Designing a minibinder against a Variovorax DUF3606 protein

The target was a DUF3606 domain-containing protein from Variovorax, and the binder was a helical miniprotein of 82 residues. All structures here were modelled, and every effect on binding is a prediction drawn from them, not a measurement.

Target sequence: MTTPATSPARLFIPPIADSATERSIDVTDPRDIDYWTEALGVTETELRLAVAAVGSSVQDVRDHLGC

Starting binder: SSSVRREVASEILRAAEENLGNLEAAQIAVITVIIRALQNYKSPEARRAIRELFRSIAPIIENAKTAKELKTKLEAKLAELQ

The starting design rested its second and third helices against a target helix. From helix 2, Gln27 lay against target Thr45, Ile28 against target Glu44 and Arg48, and Ile31 against target Arg48 and Leu49, while Ile35 reached target Val27, Arg48, Val51 and Ala52. From helix 3, Phe54 covered target Leu49, Ala52 and Ala53, Ile61 and Glu62 met target Leu49, and Arg51 hydrogen-bonded to the backbone of target Ala52 and Ala53. All mutations below were made in the binder.

1. Binding with Ile34Leu, Leu38Arg and Phe54His was predicted to worsen. Ile34 and Leu38 had only grazed target Ala52, whereas Phe54 had covered a nonpolar patch. The variant had no reliable bound model, so the responsible mutation could not be identified, and the starting design remained the running best.

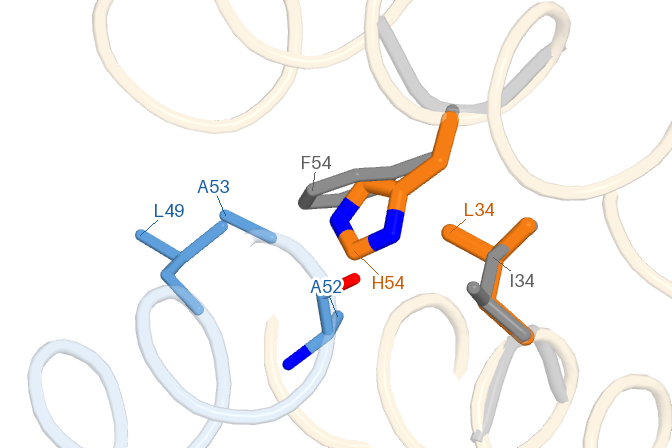
Phe54His and Ile34Leu, overlaid on the earlier pose by target Leu49, Ala52 and Ala53, with old side chains gray, new ones orange and target residues blue. Each close-up shows one of several predicted models, with close polar atoms joined by dashes; the description keeps to bonds found in a majority of the models.

2. After Ile34Leu and Lys42Ser, the binder showed a loss in predicted affinity relative to the running best. Ile34 had sat at the edge of target Ala52, and Lys42 was a loop residue with no lasting target contact. The variant could not be placed with confidence, which such minor contacts do not explain.

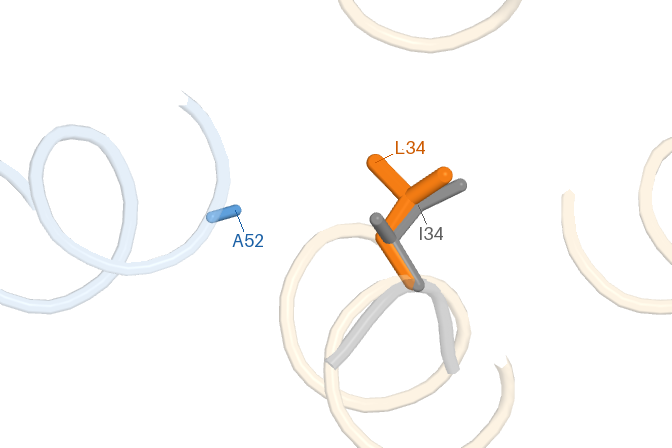
Ile34Leu beside target Ala52.

3. The Ile31Tyr and Phe54Ala variant was thought to leave this binder less able to bind the target. Both original residues had leaned on target Leu49. Tyrosine may have crowded that spot while alanine left the neighbouring surface uncovered, but no trustworthy pose emerged to confirm either idea.

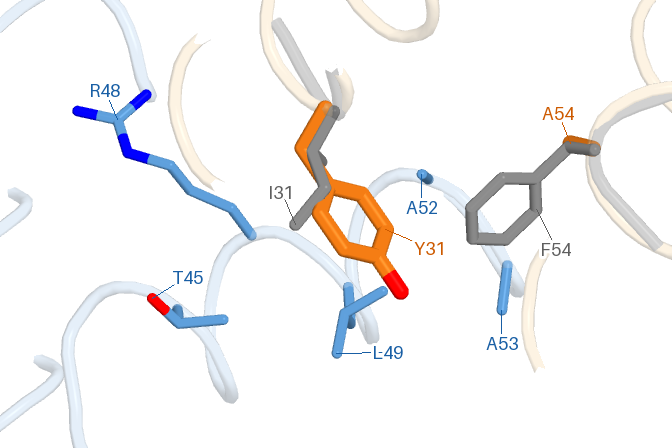
Ile31Tyr and Phe54Ala, overlaid on the earlier pose by target Arg48, Leu49, Ala52 and Ala53.

4. Under the Ser3Tyr, Phe54His and Lys77Arg variant, interaction with the target was predicted to be disfavoured. Ser3 and Lys77 lay on helices 1 and 4, without steady target contacts. That cast suspicion on the more polar ring at position 54, although the binding mode was uncertain and the other mutations could have mattered indirectly.

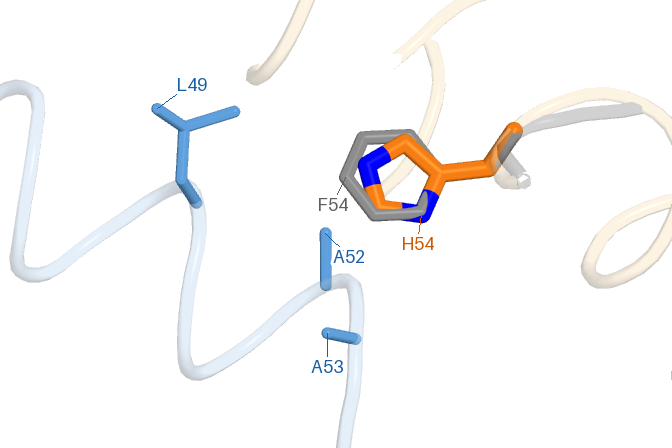
Phe54His, overlaid on the earlier pose by target Leu49, Ala52 and Ala53.

5. Modelled binding with Gln27Thr, Arg51Trp and Ile61Leu worsened. All three positions had touched the target. Tryptophan lacks the flexible, charged tip with which arginine can reach backbone oxygens such as those of target Ala52 and Ala53, a possible cost, though no dependable complex was found.

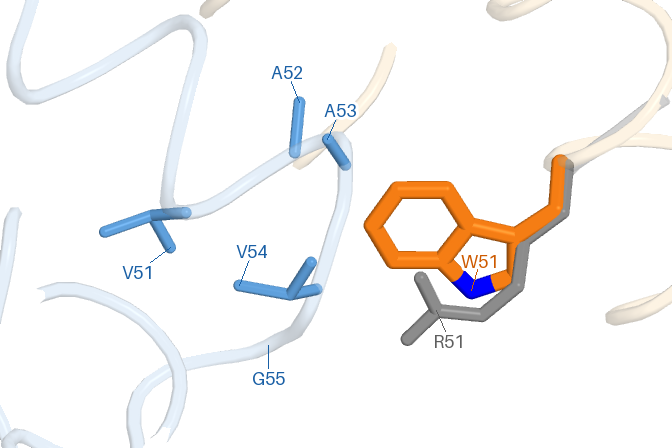
Arg51Trp, overlaid on the earlier pose by target Ala52, Ala53 and Val54.

6. After Asn22Ser and Phe54His, computed affinity fell below that of the running best. Asn22 was a loop residue with no regular target partner, and the variant again lacked a convincing pose. Histidine at 54 had now appeared in three losing variants of the starting design, though never alone.

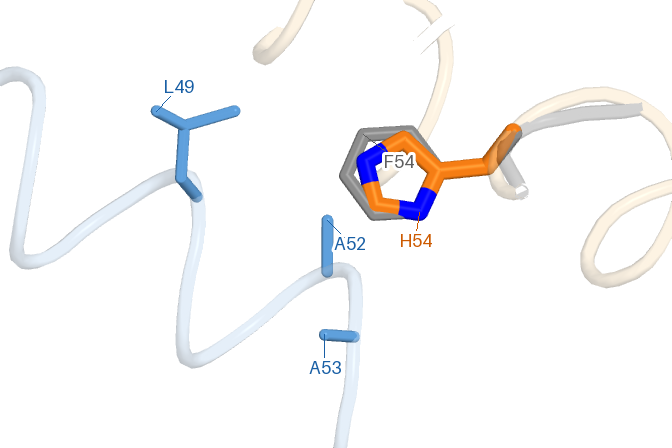
Phe54His, overlaid on the earlier pose next to target Leu49, Ala52 and Ala53.

7. The Ile28Val and Arg51Met variant was expected to be less able to bind the target. Valine shortened a side chain that had rested on target Glu44 and Arg48, and methionine could not supply arginine's hydrogen bonding. Either might have hurt, but the arrangement of the complex was unresolved.

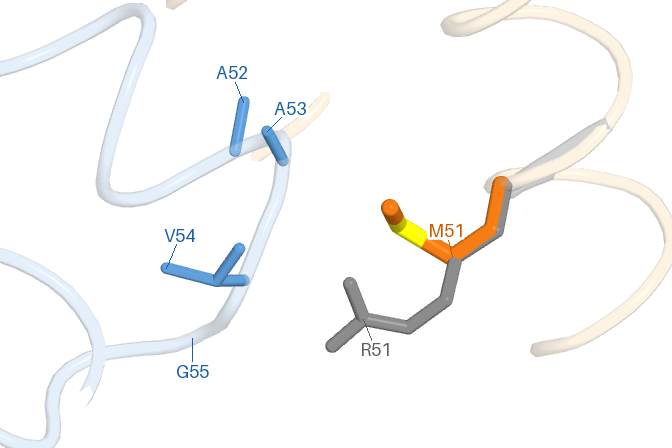
Arg51Met, overlaid on the earlier pose by target Ala52, Ala53 and Val54.

8. With Ile31Ser and Leu38Phe, the modelled interaction was disfavoured. Serine put a hydroxyl where isoleucine had met target Arg48 and Leu49, and phenylalanine added bulk near target Ala52. A polar group might be awkward against leucine, though there was no reliable pose to inspect.

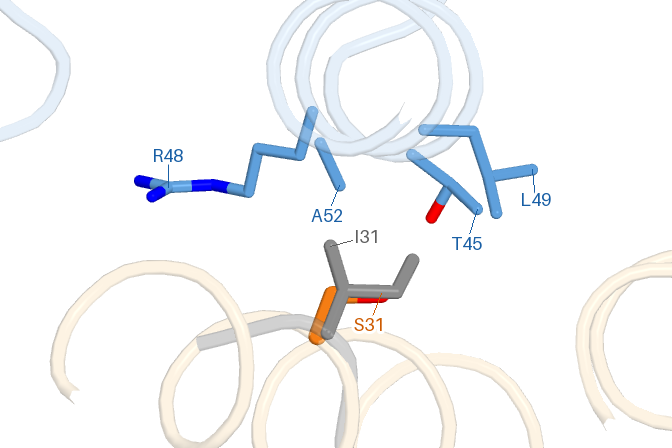
Ile31Ser, overlaid on the earlier pose by target Arg48 and Leu49.

9. Binding with Glu24Gln, Arg51Gly and Phe54Val was predicted to weaken. Glu24 had merely brushed target Thr45, but the other mutations removed a hydrogen-bonding side chain and a ring near target Ala52 and Ala53. Glycine and valine also suit helices less well. No firm placement was obtained, and the starting design stayed ahead.

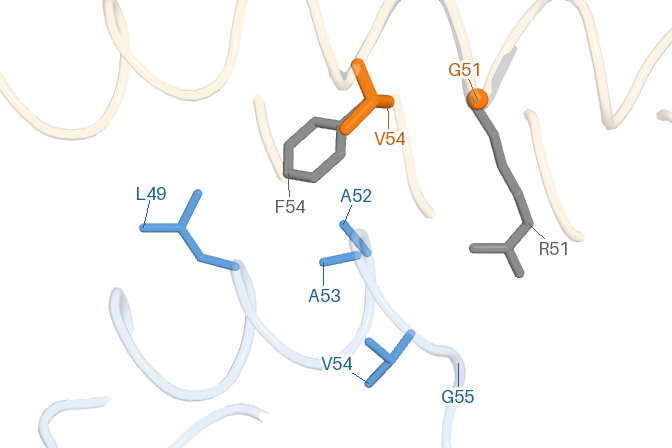
Phe54Val and Arg51Gly, overlaid on the earlier pose by target Leu49, Ala52 and Ala53.

10. After Ile31Ala, Thr32Asn and Leu38Arg, the binder showed a large gain in predicted affinity. Ala31 still met target Arg48 and Leu49 despite its smaller size. Where Thr32 had hardly reached target Arg48, Asn32 lay against it and formed a hydrogen bond. Arg38 rested on target Ala52 and Val54, and the unchanged Ile34 settled onto target Ala52. Less bulk at 31 may have let helix 2 seat better, but credit could not be divided. All three mutations were carried forward as the running best.

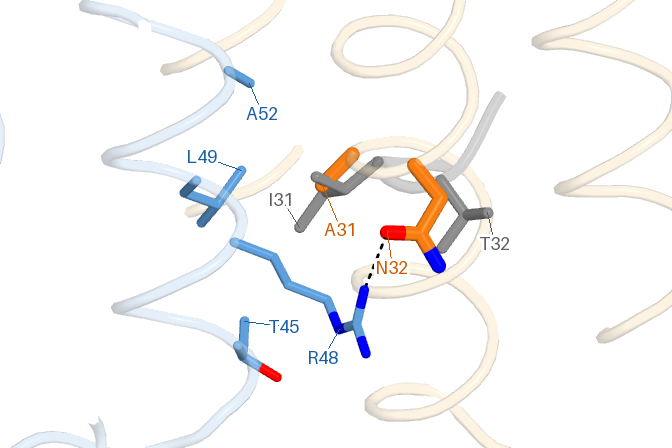
Ile31Ala and Thr32Asn near target Arg48 and Leu49.

11. The Ile28Met and Ile61Phe variant was thought to be far less able to bind the target. The isoleucines had contacted target Glu44 and Arg48, and target Leu49, respectively. Longer or bulkier replacements may have disturbed that fit, though the variant gave no credible pose, and it was discarded.

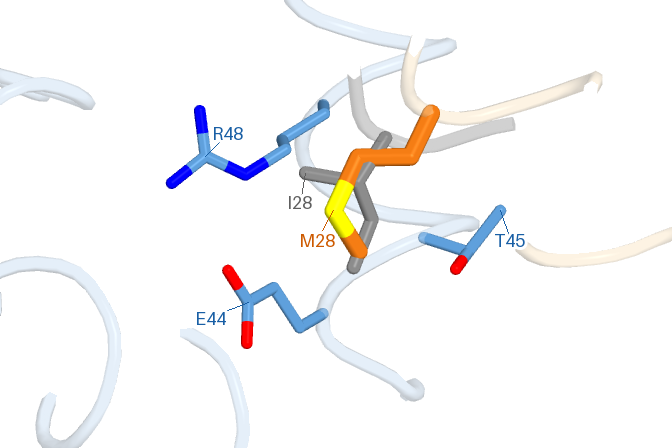
Ile28Met near target Glu44, Thr45 and Arg48.

12. Under the Glu24Lys, Ile28Leu and Ile35Met variant, the predicted interaction was strongly disfavoured. Glu24 was peripheral, but the two isoleucines flanked target Arg48, with Ile35 also reaching target Val27, Val51 and Ala52. Both replacements stayed hydrophobic, so shape may have mattered. Without a well-defined complex, that remained an inference.

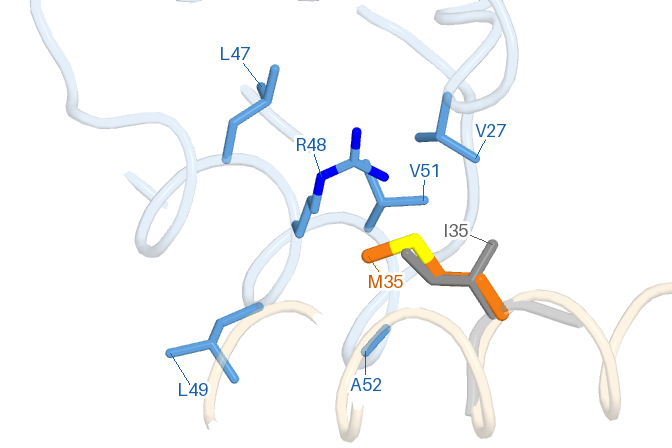
Ile35Met, overlaid on the earlier pose by target Val27, Arg48, Val51 and Ala52.

13. Binding with Val30Thr and Glu62Lys was predicted to improve. Position 30 made no steady target contact before or after, and Lys62 only skimmed target Leu49, as Glu62 had in the running best. The contacts therefore did not explain the gain, although a positive charge might suit the region near target Glu46. Both mutations were kept.

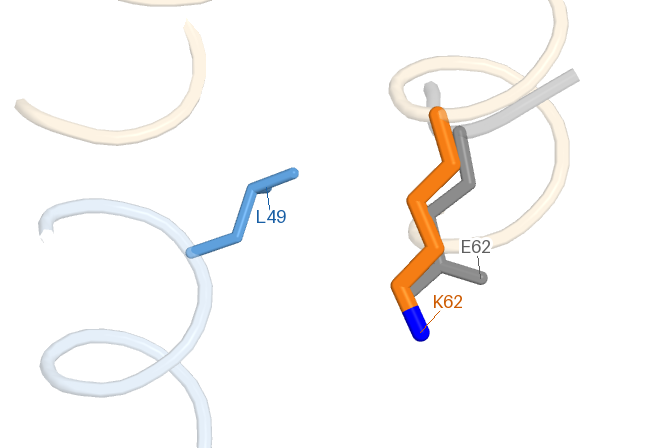
Glu62Lys beside target Leu49.

14. After Ile34Leu and Phe54His, the binder gained computed affinity over the running best. His54 kept the ring contact with target Ala52 and Ala53 and exchanged packing on target Leu49 for a hydrogen bond to its backbone. Leu34 touched target Leu49 and Ala52 only lightly, where Ile34 had pressed on the alanine. Ala31 and Ala58 picked up contact with target Leu49, and Arg38 shifted from target Ala52 to Gly55. Both mutations were carried forward. Each had featured in losing variants of the starting design, so their value seemed to depend on the intervening changes.

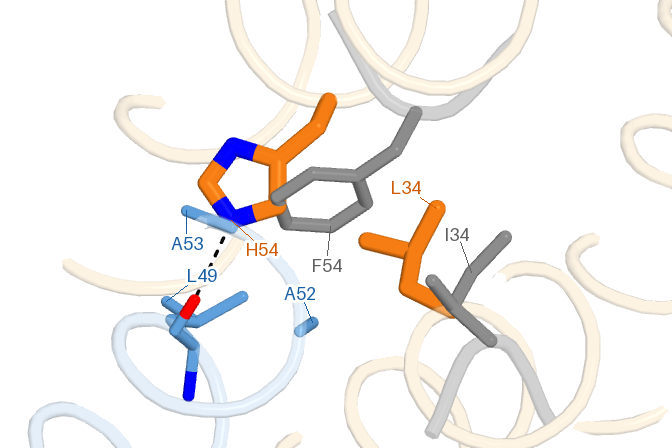
Phe54His and Ile34Leu near target Leu49, Ala52 and Ala53.

15. The Asn32Glu, Ile35Asp and Arg38Leu variant was expected to be much less able to bind the target. The binder adopted a different pose. Glu32 formed a salt bridge with target Arg48 and touched target Val27, but Asp35 kept only Val27 of the isoleucine's partners. Leu38 lost the arginine's hold on target Val54 and Gly55, including a hydrogen bond to the valine's backbone. A charge in a hydrophobic site and the lost anchor plausibly outweighed the salt bridge.

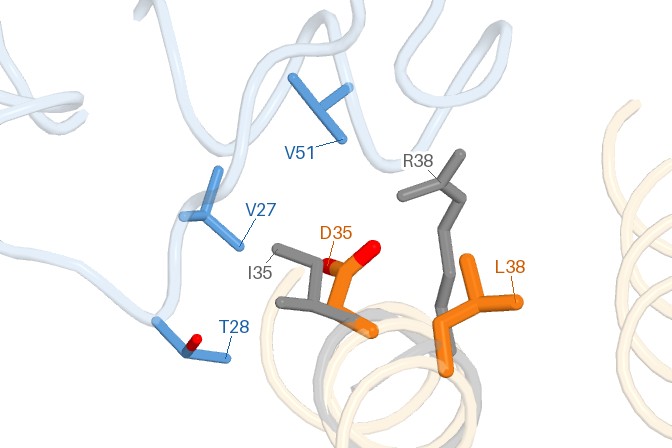
Ile35Asp and Arg38Leu, with the old binder overlaid on the new pose, by target Val27, Thr28 and Val51.

16. With Ala58Asn and Lys62Ile, the modelled interaction was heavily disfavoured. In the running best, Ala58 sat against target Leu49, and Lys62 now lay along target Glu46 and Leu49. Asparagine may have been too large and polar, and isoleucine removed a positive charge beside an acid. No secure pose was available to distinguish these possibilities.

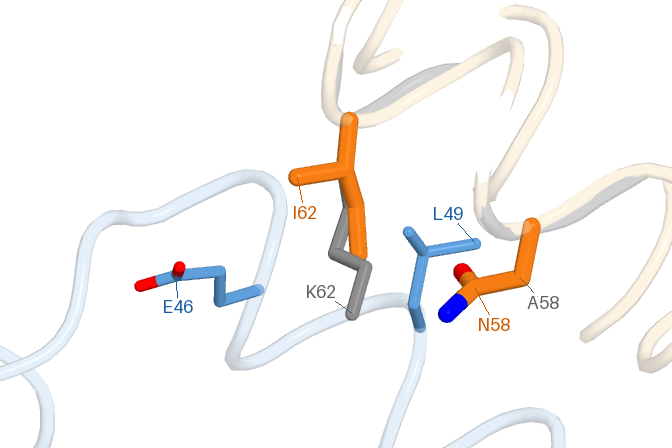
Lys62Ile and Ala58Asn, overlaid on the earlier pose by target Glu46 and Leu49.

17. Predicted binding with Asn32Asp, Leu34Phe and Lys62His worsened sharply. Asp32 made a salt bridge with target Arg48, and Phe34 rested on target Ala52. Glu24 also hydrogen-bonded to target Thr45 and was no longer close to the like charge of target Glu44. However, His62 touched target Leu49 without reaching Glu46, Ile35 lost target Arg48, and His54 lost its backbone hydrogen bond. The new contacts apparently did not compensate for this disturbance.

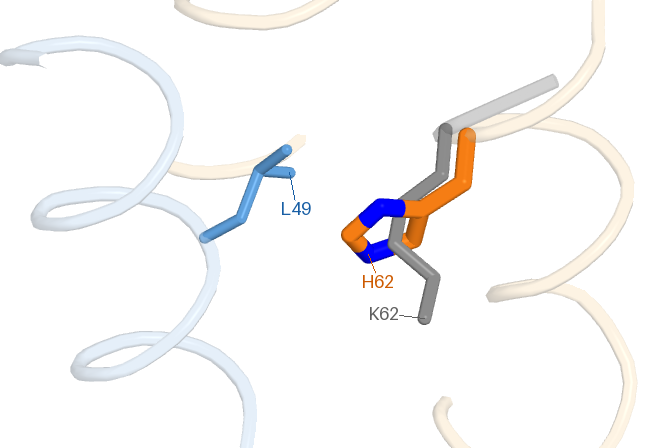
Lys62His, with the old binder overlaid on the new pose, beside target Leu49.

18. After Ala31Val and His54Phe, the binder showed a large loss in expected affinity. Val31 met the same target residues as alanine, Arg48 and Leu49. Phe54 covered target Leu49, Ala52 and Ala53 but could not make histidine's hydrogen bond, and Ala58 lost touch with target Leu49. The added bulk may have held the helices off the target, though neither mutation was tested alone.

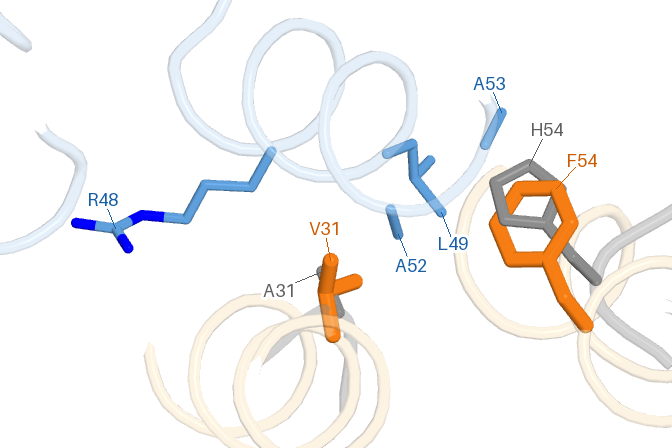
His54Phe and Ala31Val near target Arg48, Leu49, Ala52 and Ala53.

19. The Ala31Gly and Arg38Gln variant was thought to leave the binder far less able to bind the target. Glycine removed the methyl group facing target Arg48 and Leu49 and may have loosened helix 2. Glutamine, shorter and uncharged, might not reach target Val54 and Gly55 as arginine had. The variant could not be positioned reliably, and the running best stood.

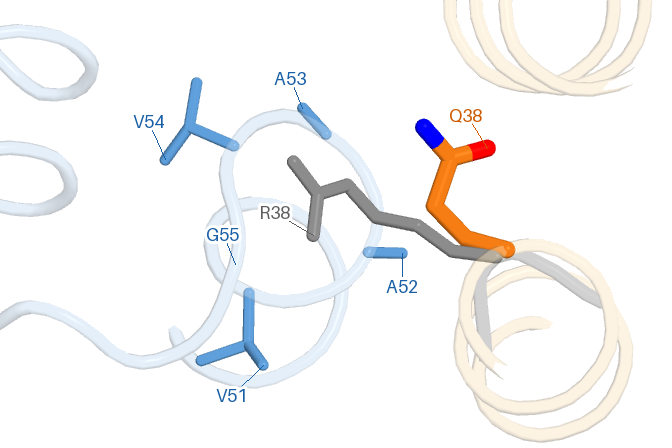
Arg38Gln, overlaid on the earlier pose by target Ala52, Val54 and Gly55.

The best overall was design 14, which carried Val30Thr, Ile31Ala, Thr32Asn, Ile34Leu, Leu38Arg, Phe54His and Glu62Lys. It had a confidently modelled interface and was predicted to bind far better than the starting design.

Final binder: SSSVRREVASEILRAAEENLGNLEAAQIATANVLIRARQNYKSPEARRAIRELHRSIAPIIKNAKTAKELKTKLEAKLAELQ

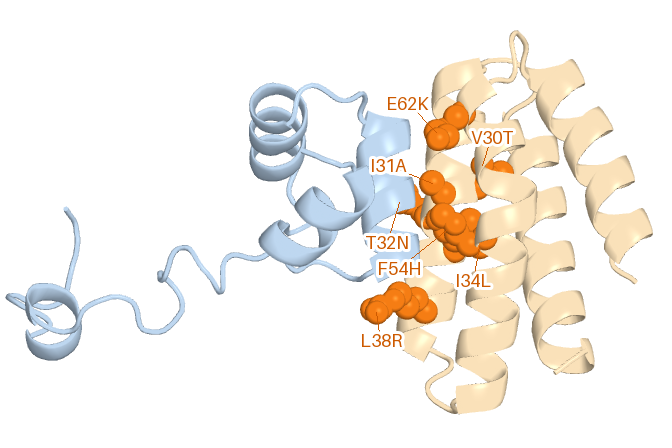
The whole final complex, with the target pale blue, the binder pale orange and side chains that differ from the start as orange spheres.

For this target, the predictions favoured close nonpolar packing around its Arg48, Leu49 and Ala52. On the binder, that meant isoleucine at 28, 35 and 61, small alanines at 31 and 58, and Gln27 against target Thr45. Polar side chains completed the interface: Asn32 hydrogen-bonded to target Arg48, Arg38 to the backbone of target Val54, and His54 to the backbone of target Leu49, while Lys62 lay beside target Glu46. Histidine at 54 was favoured only once helix 2 and position 62 had changed.

The predictions argued against a charge at binder position 35, added bulk at 31, 58 or 61, serine or glycine at 31, and giving up Arg38 or Lys62. Acids at 32 formed salt bridges with target Arg48, yet both variants carrying them had much weaker predicted binding. Since every design combined mutations, these preferences are best read as a set of side chains that fitted together in the models.